Interviewer: Which surface does the binder cover on this Klebsiella S24 family peptidase?

Designer: A hydrophobic stretch of strands and loops, edged with charges. All structures and binding changes here are computed predictions, not observations.

Interviewer: The target sequence is MSADRESDKNPSRTNQDVFRVDILDLAVSAGPGIVNQEFVEILHSVEYAPAEARHMFDGRKAENIRIINVRGDSMSGTIEPGDLLFVDISVKSFDGDGIYAFLYDDTAHVKRLQKMKDKLLVISDNKSYAAWDPIEKDEMNRVFVFGKVIGSMPQTYRKHG

The starting binder is ESLIEKVRKVLRKLVKKLRKGKITKQQKEFIVEFGFLLLMSKFAKAANKGELNEEEKKLYEEMMKVLNSGRDYESQIKVIKKIMKYVGENESID

The predicted pose of the binder on its target:
């Protein structure tokens, strides 16, 4: 149909046909002996087709999504070392139970946060790690959320030739 | 190591990242937000130990206002500039 060629020339479609997401290198604590990197590095960006983005981002804007590398194993069983984490950085504080990227005591962490009345539980899904002492109400001003983890992608490369 | 020294280290890294000539606006905004949260962490830790002087308490209060109002880029830059002046960093940031 000739209309298909005319719709392909519509410039407004071009602006909404890709989702570009930055990949960040964050030093994320897996325990007391964490990495020396104290600041974020921006590595490169990745583009996703709209259908893939709808599935992965559940209607969230690409500008609110960042991909971070996981270096520690404290969330193993859920998120493995080397996985890419998709983080919604429009979530700037605790907004319900889930997995968050946050700063605490000058260190970046990825942990499960769970509200328990007036305390915040910080849980490592790897059971070989002890849960933190709960963060009390008067210590919550030391937790600085920079995003909520909405998904993860395993990165396994196997050479076949 | 004093709060001023810790803050200077964060600010130097922030300035270095912002002066790279090939970052996008959205990358710049994220770099500023991450730097702001690192500064918040340094001030909050000192506050919990009772180690902020009166001027530092006022800066911390301004930082808390920015945090609680949604951490917009312009507000973060304004308070970061005040912190830079306080610790004697004369570098310019956008």
């Amino acid at each position: 149909m000739s209309a298909d060629r005319e719709s392909d020339k519509n410039p407004s479609r071009t602006n909404q046909d890709v989702f570009r997401v930055d990949i960040l290198d964050l030093a994320v604590s897996a325990g007391p002996g964490i990495v020396n990197q104290e600041f974020v590095e921006i590595l490169h960006s990745v583009e996703y087709a709209p259908a893939e983005a709808r599935h992965m981002f559940d209607g969230r804007k690409a500008e609110n999504i960042r991909i971070i590398n996981v270096r520690g194993d404290s969330m193993s069983g859920t998120i493995e070392p080397g996985d890419l984490l998709f983080v919604d950085i429009s979530v700037k504080s605790f907004d319900g139970d889930g997995i968050y990227a946050f700063l605490y005591d000058d260190t970046a962490h990825v942990k499960r946060l769970q509200k328990m009345k007036d305390k915040l539980l910080v849980i490592s899904d790897n059971k070989s790690y002890a849960a933190w002492d709960p963060i009390e109400k008067d210590e919550m001003n030391r937790v600085f959320v920079f995003g909520k983890v909405i998904g993860s992608m395993p990165q396994t490369y196997r050479k076949h030739g | 190591e004093s709060l001023i020294e810790k803050v200077r280290k964060v600010l130097r890294k922030l300035v270095k990242k912002l002066r790279k000539g090939k970052i996008t606006k959205q990358q710049k905004e994220f770099i500023v937000e991450f730097g702001f949260l690192l500064l918040m962490s340094k001030f909050a830790k000192a506050a919990n130990k009772g180690e902020l002087n009166e001027e530092e308490k006022k800066l911390y209060e301004e930082m808390m206002k920015v945090l609680n109002s949604g951490r917009d880029y312009e507000s973060q830059i304004k308070v970061i500039k005040k912190i830079m002046k306080y610790v004697g960093e004369n570098e310019s940031i956008d």

Edited residues are the binder's, and what they touch is the target's. Each candidate is compared with the parent, the best design so far.

We begin with L14→F, Q26→R, K42→R and R71→E. L14 touches F39, Q26 touches E63, K42 pairs with D106, and R71 hydrogen-bonds to the K92 and V145 backbones. Quick sanity check: gain, loss or wash?

Designer: A large predicted loss. F14 keeps its contact, but R42 loses the salt bridge and E71 disengages. R26 sits near target R66, possibly repelling it.

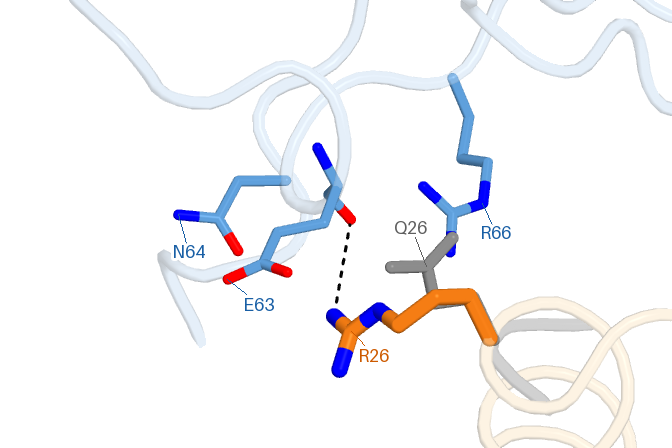
Q26→R near target E63 and R66, with the old side chain gray, the new orange and target residues blue. Here and below, any dashes link polar atoms that lie close in one sampled model; the text follows the consensus of the predictions, so the two can differ.

Interviewer: L37 rests on target F144 and F146, L38 on F39 and L103. Is the binder improved by L37→M with L38→Y?

Designer: It appears not; predicted binding worsens. Y38 adds target E38, but M37 loses F144. The leucines may fit this hydrophobic surface better.

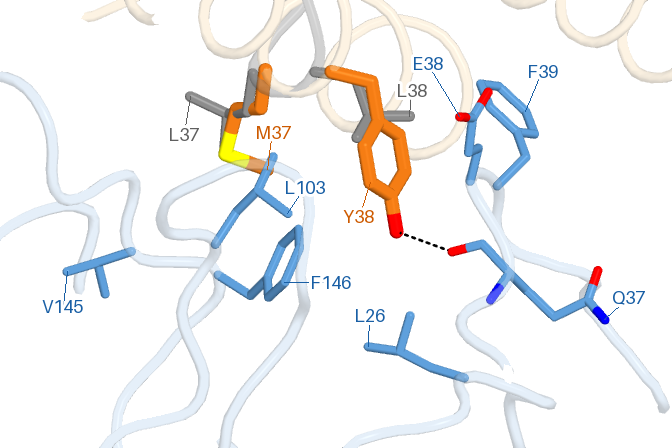
L37→M and L38→Y near target F39, L103 and F146.

Interviewer: In helix 3, E61 has no steady contact and L67 touches target F144. Do E61→D and L67→K gain affinity?

Designer: Yes, predicted affinity improves, and both carry forward. K67 still meets F144, presumably through its carbon chain, while D61 stays free. Binder V10 and K13 pick up target F39 and E38, but neither edit clearly explains the gain.

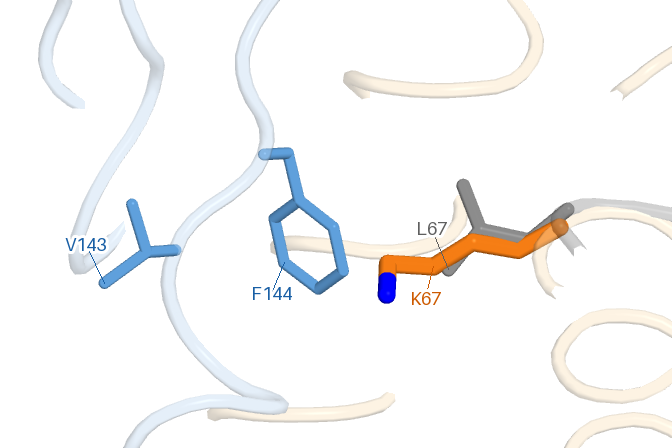
L67→K beside target V143 and F144.

Interviewer: K17 touches target F39 and pairs with E41; K42 pairs with D106. K17→Y with K42→Q: gain, loss or wash?

Designer: A predicted wash, so the parent stays. Both salt bridges go, but Y17 lies against target F39, V40 and E41, and binder K6 now pairs with D106, perhaps compensating.

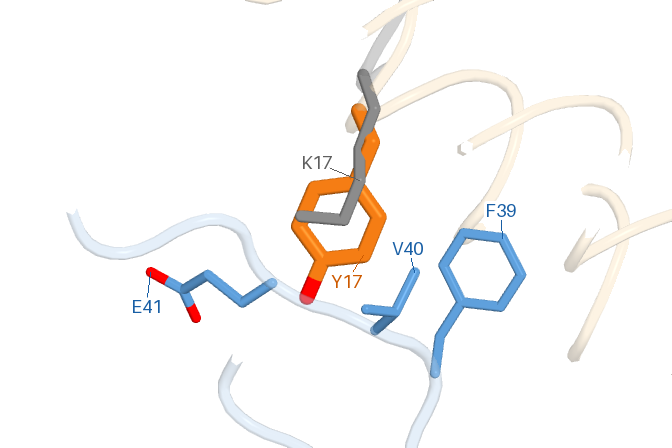
K17→Y beside target F39, V40 and E41.

Interviewer: Now F30→T, E33→D, S41→Y and K42→Q. On helix 2, F30 covers target L24, V40 and I89, E33 pairs with K92, and S41 and K42 bond to D106. Is the binder improved?

Designer: Apparently not; modelled binding worsens. T30 hydrogen-bonds to target R66 and Y41 to D105, but those may not repay the lost bonds to K92 and D106.

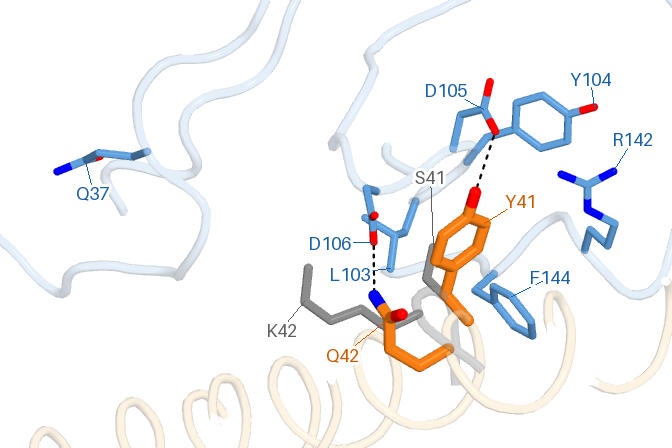
S41→Y and K42→Q near target D105, D106 and F144.

Interviewer: F34 sits against target L26, F39, V40 and F146. K9 grazes E38, M64 grazes N141, and R71 bonds to backbone. Do K9→R, F34→A, M64→I and R71→Q raise affinity?

Designer: No, predicted affinity falls sharply. R9 pairs with target E38, but I64 disengages, and A34 and Q71 make only faint contact. Losing the central ring is a plausible, unisolated cause.

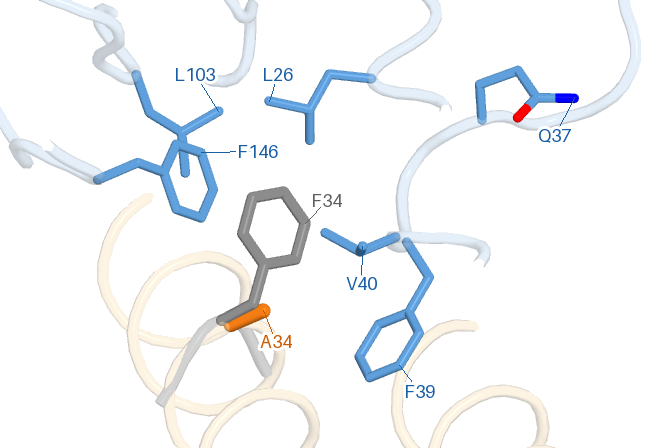
F34→A amid target L26, F39, V40 and F146.

Interviewer: A quick check on L38→Y alone, where leucine touches target F39 and L103: gain, loss or wash?

Designer: A predicted loss. Tyrosine keeps L103 but trades F39 for F146. Both candidates with Y38 fare worse, suggesting the site suits a smaller side chain.

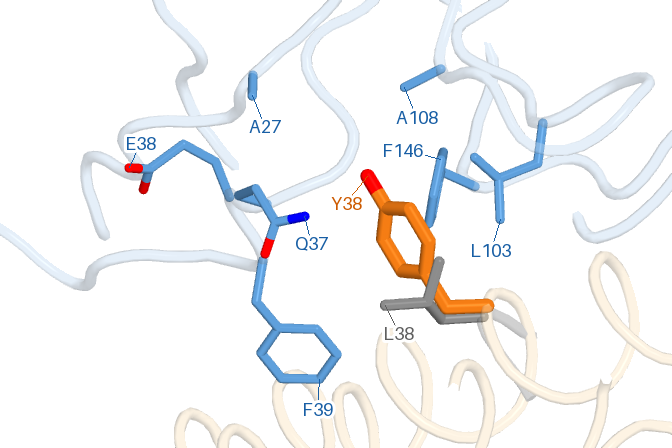
L38→Y near target F39, L103 and F146.

Interviewer: I31 touches target F39 and I42, while M64 brushes N141. Do I31→L and M64→L improve the binder?

Designer: It appears not; the prediction hardly changes. L31 keeps I42 but loses F39, and L64 still brushes N141. Such similar side chains seem tolerated, though neither is kept.

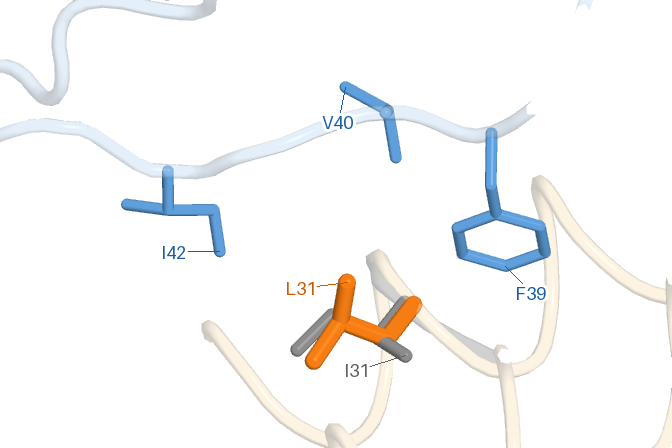
I31→L near target F39, V40 and I42.

Interviewer: Q26 touches target E63 and has a backbone hydrogen bond with R66; F30 covers L24, V40 and I89. Is Q26→Y with F30→W a gain in affinity?

Designer: No, computed affinity drops steeply. Y26 loses the R66 bond, W30 trades V40 for F146, and binder Q27 loses its bond to target D22. Two larger rings may crowd this edge.

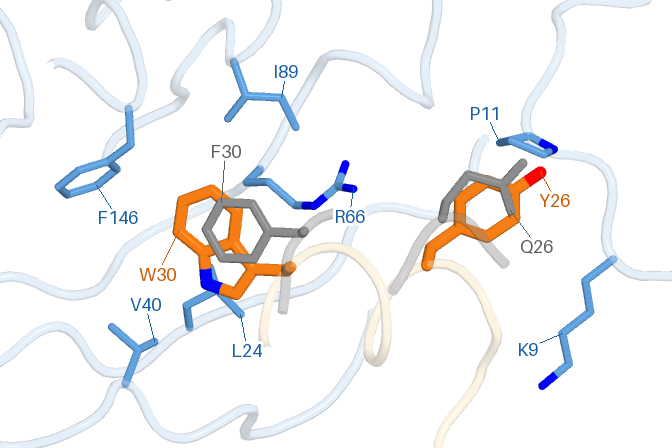
Q26→Y and F30→W near target L24, R66 and I89.

Interviewer: The loop residue R71 bonds to the target's K92 and V145 backbones, close to K92's positive charge. R71→L: gain, loss or wash?

Designer: A predicted gain, giving a new parent. Leucine forfeits those bonds and only skims K92, so relief of repulsion may explain it. Glutamate and glutamine also removed the positive charge, but other edits could have masked any benefit.

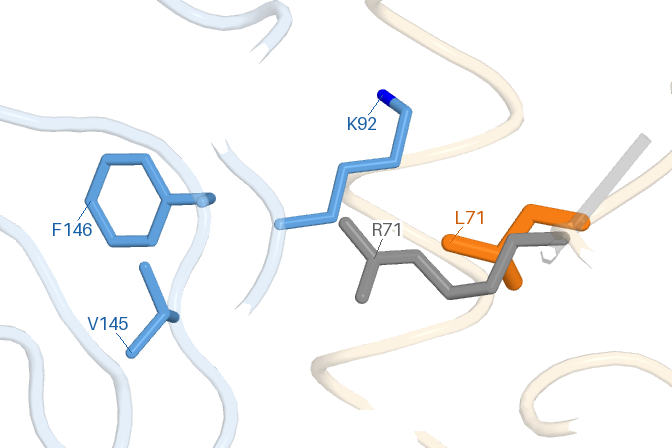
R71→L near target K92, V145 and F146.

Interviewer: E33 pairs with target K92, and M40 leans on F144. Is the binder improved by E33→D with M40→A?

Designer: Seemingly not; predicted binding holds level and the parent stands. The shorter side chains keep both contacts, so length seems to matter little here.

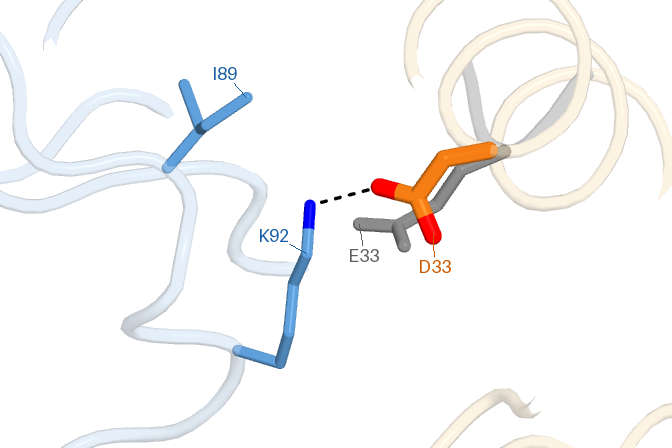
E33→D near target I89 and K92.

Interviewer: Next come K9→R, F30→D, I31→Y and M40→G. K9 has no steady partner, F30 covers target L24, V40 and I89, I31 touches F39 and I42, and M40 touches F144. Does affinity rise?

Designer: Yes, predicted affinity improves, and all four are kept. D30 forms a salt bridge with target R66, despite sitting near acidic D22. Y31 spans F39, V40 and I42 and hydrogen-bonds to I42's backbone. R9 stays free and G40 scarcely reaches F144. The new polar bonds may outweigh the lost packing, though no edit is isolated.

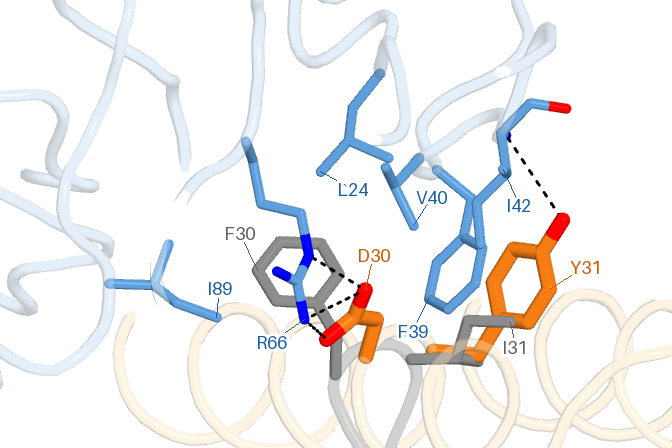
F30→D and I31→Y near target F39, V40, I42 and R66.

Interviewer: F34 rests on target L26, F39 and V40, while N68 has no steady contact. F34→D with N68→Y: gain, loss or wash?

Designer: A modelled loss. Y68 bonds to target N141's backbone, but D34 retains only F39. A charge probably suits this hydrophobic patch poorly.

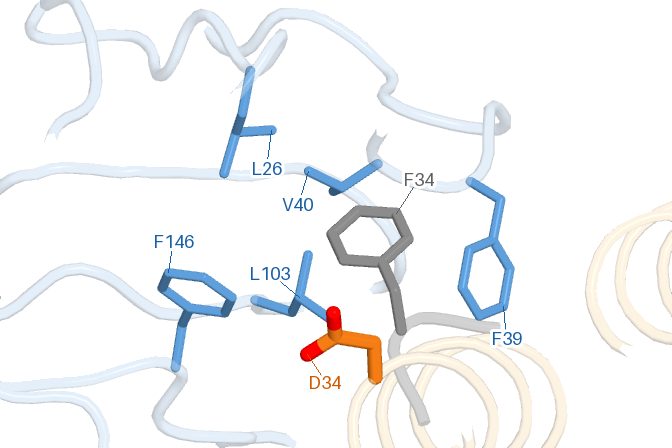
F34→D amid target L26, F39 and V40.

Interviewer: A44 touches target F144, N48 hydrogen-bonds to R142, N68 is free and G70 grazes K92. Do A44→W, N48→A, N68→E and G70→R improve the binder?

Designer: It appears not; predicted binding is far worse. The binder can't be placed reliably, so contacts offer no explanation. Tryptophan crowding target F144 is only a guess.

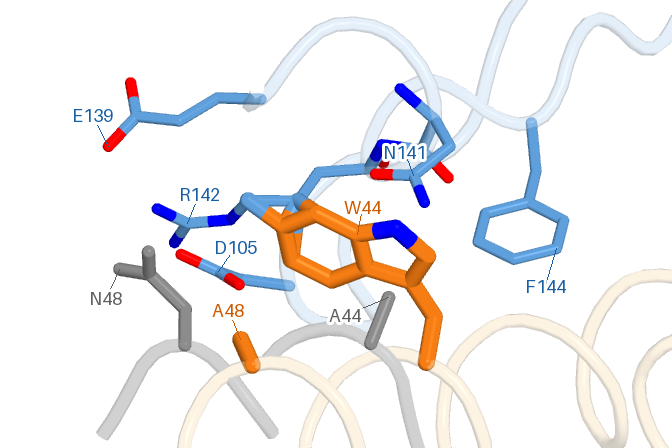
A44→W and N48→A near target R142 and F144.

Interviewer: R9 is free, D30 pairs with target R66, Y31 spans F39, V40 and I42, and L71 now rests on K92. Do R9→M, D30→E, Y31→H and L71→I gain affinity?

Designer: No, they reduce predicted affinity. M9, E30 and I71 keep their predecessors' roles, but H31 merely brushes F39. Losing tyrosine's packing and backbone bond is the likeliest reason.

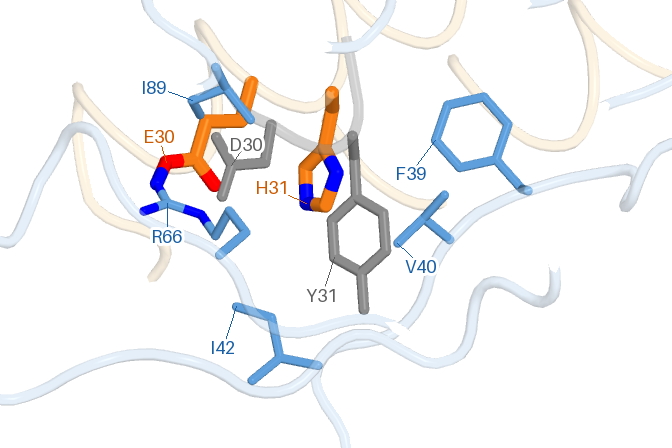
D30→E and Y31→H near target F39, I42 and R66.

Interviewer: And F34→P, replacing the ring on target L26, F39 and V40: gain, loss or wash?

Designer: A predicted loss. Proline touches V40 and F146 but leaves L26 and F39, and may distort helix 2. Like alanine and aspartate, it covers less of the patch.

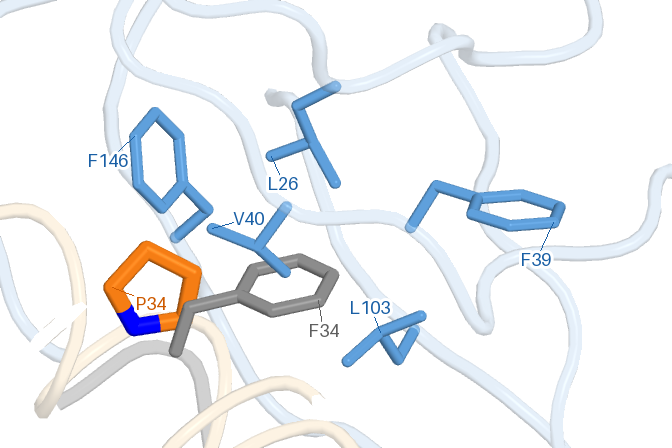
F34→P near target L26, F39, V40 and F146.

Interviewer: Which design comes out best?

Designer: The one carrying K9→R, F30→D, I31→Y, M40→G, E61→D, L67→K and R71→L. It is predicted to bind far better than the start, with a confidently modelled interface.

Its sequence is ESLIEKVRRVLRKLVKKLRKGKITKQQKEDYVEFGFLLLGSKFAKAANKGELNEEEKKLYDEMMKVKNSGLDYESQIKVIKKIMKYVGENESID

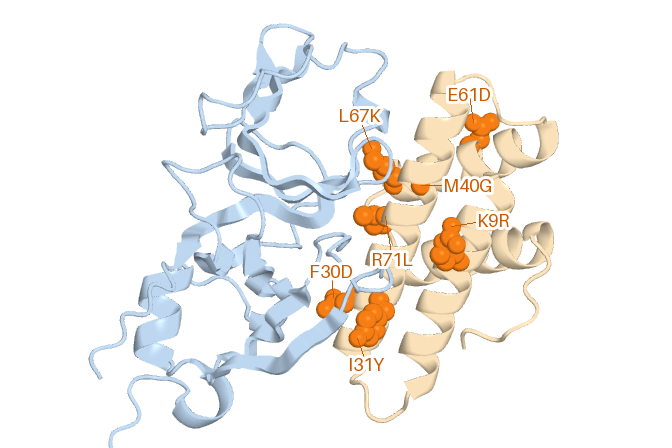
The final complex, with the target pale blue, the binder pale orange and side chains differing from the start as orange spheres.

Interviewer: What does this target want from a binder?

Designer: The predictions favor a hydrophobic center on helix 2: binder F34 and Y31 over target F39 and V40, L37 on target F144 and F146, and L38 on target L103. Around it, they favor matched polar partners: binder D30 and Q26 for target R66, an acid at binder 33 for target K92, and binder S41, K42 and K45 for target D106. Leucine is preferred to arginine at binder 71, and binder 40 can be small.

They disfavor replacing binder F34 or putting tyrosine at 38. Less certainly, because those edits came in groups, they argue against histidine at binder 31, arginine or tyrosine at 26, and tryptophan at 30 or 44.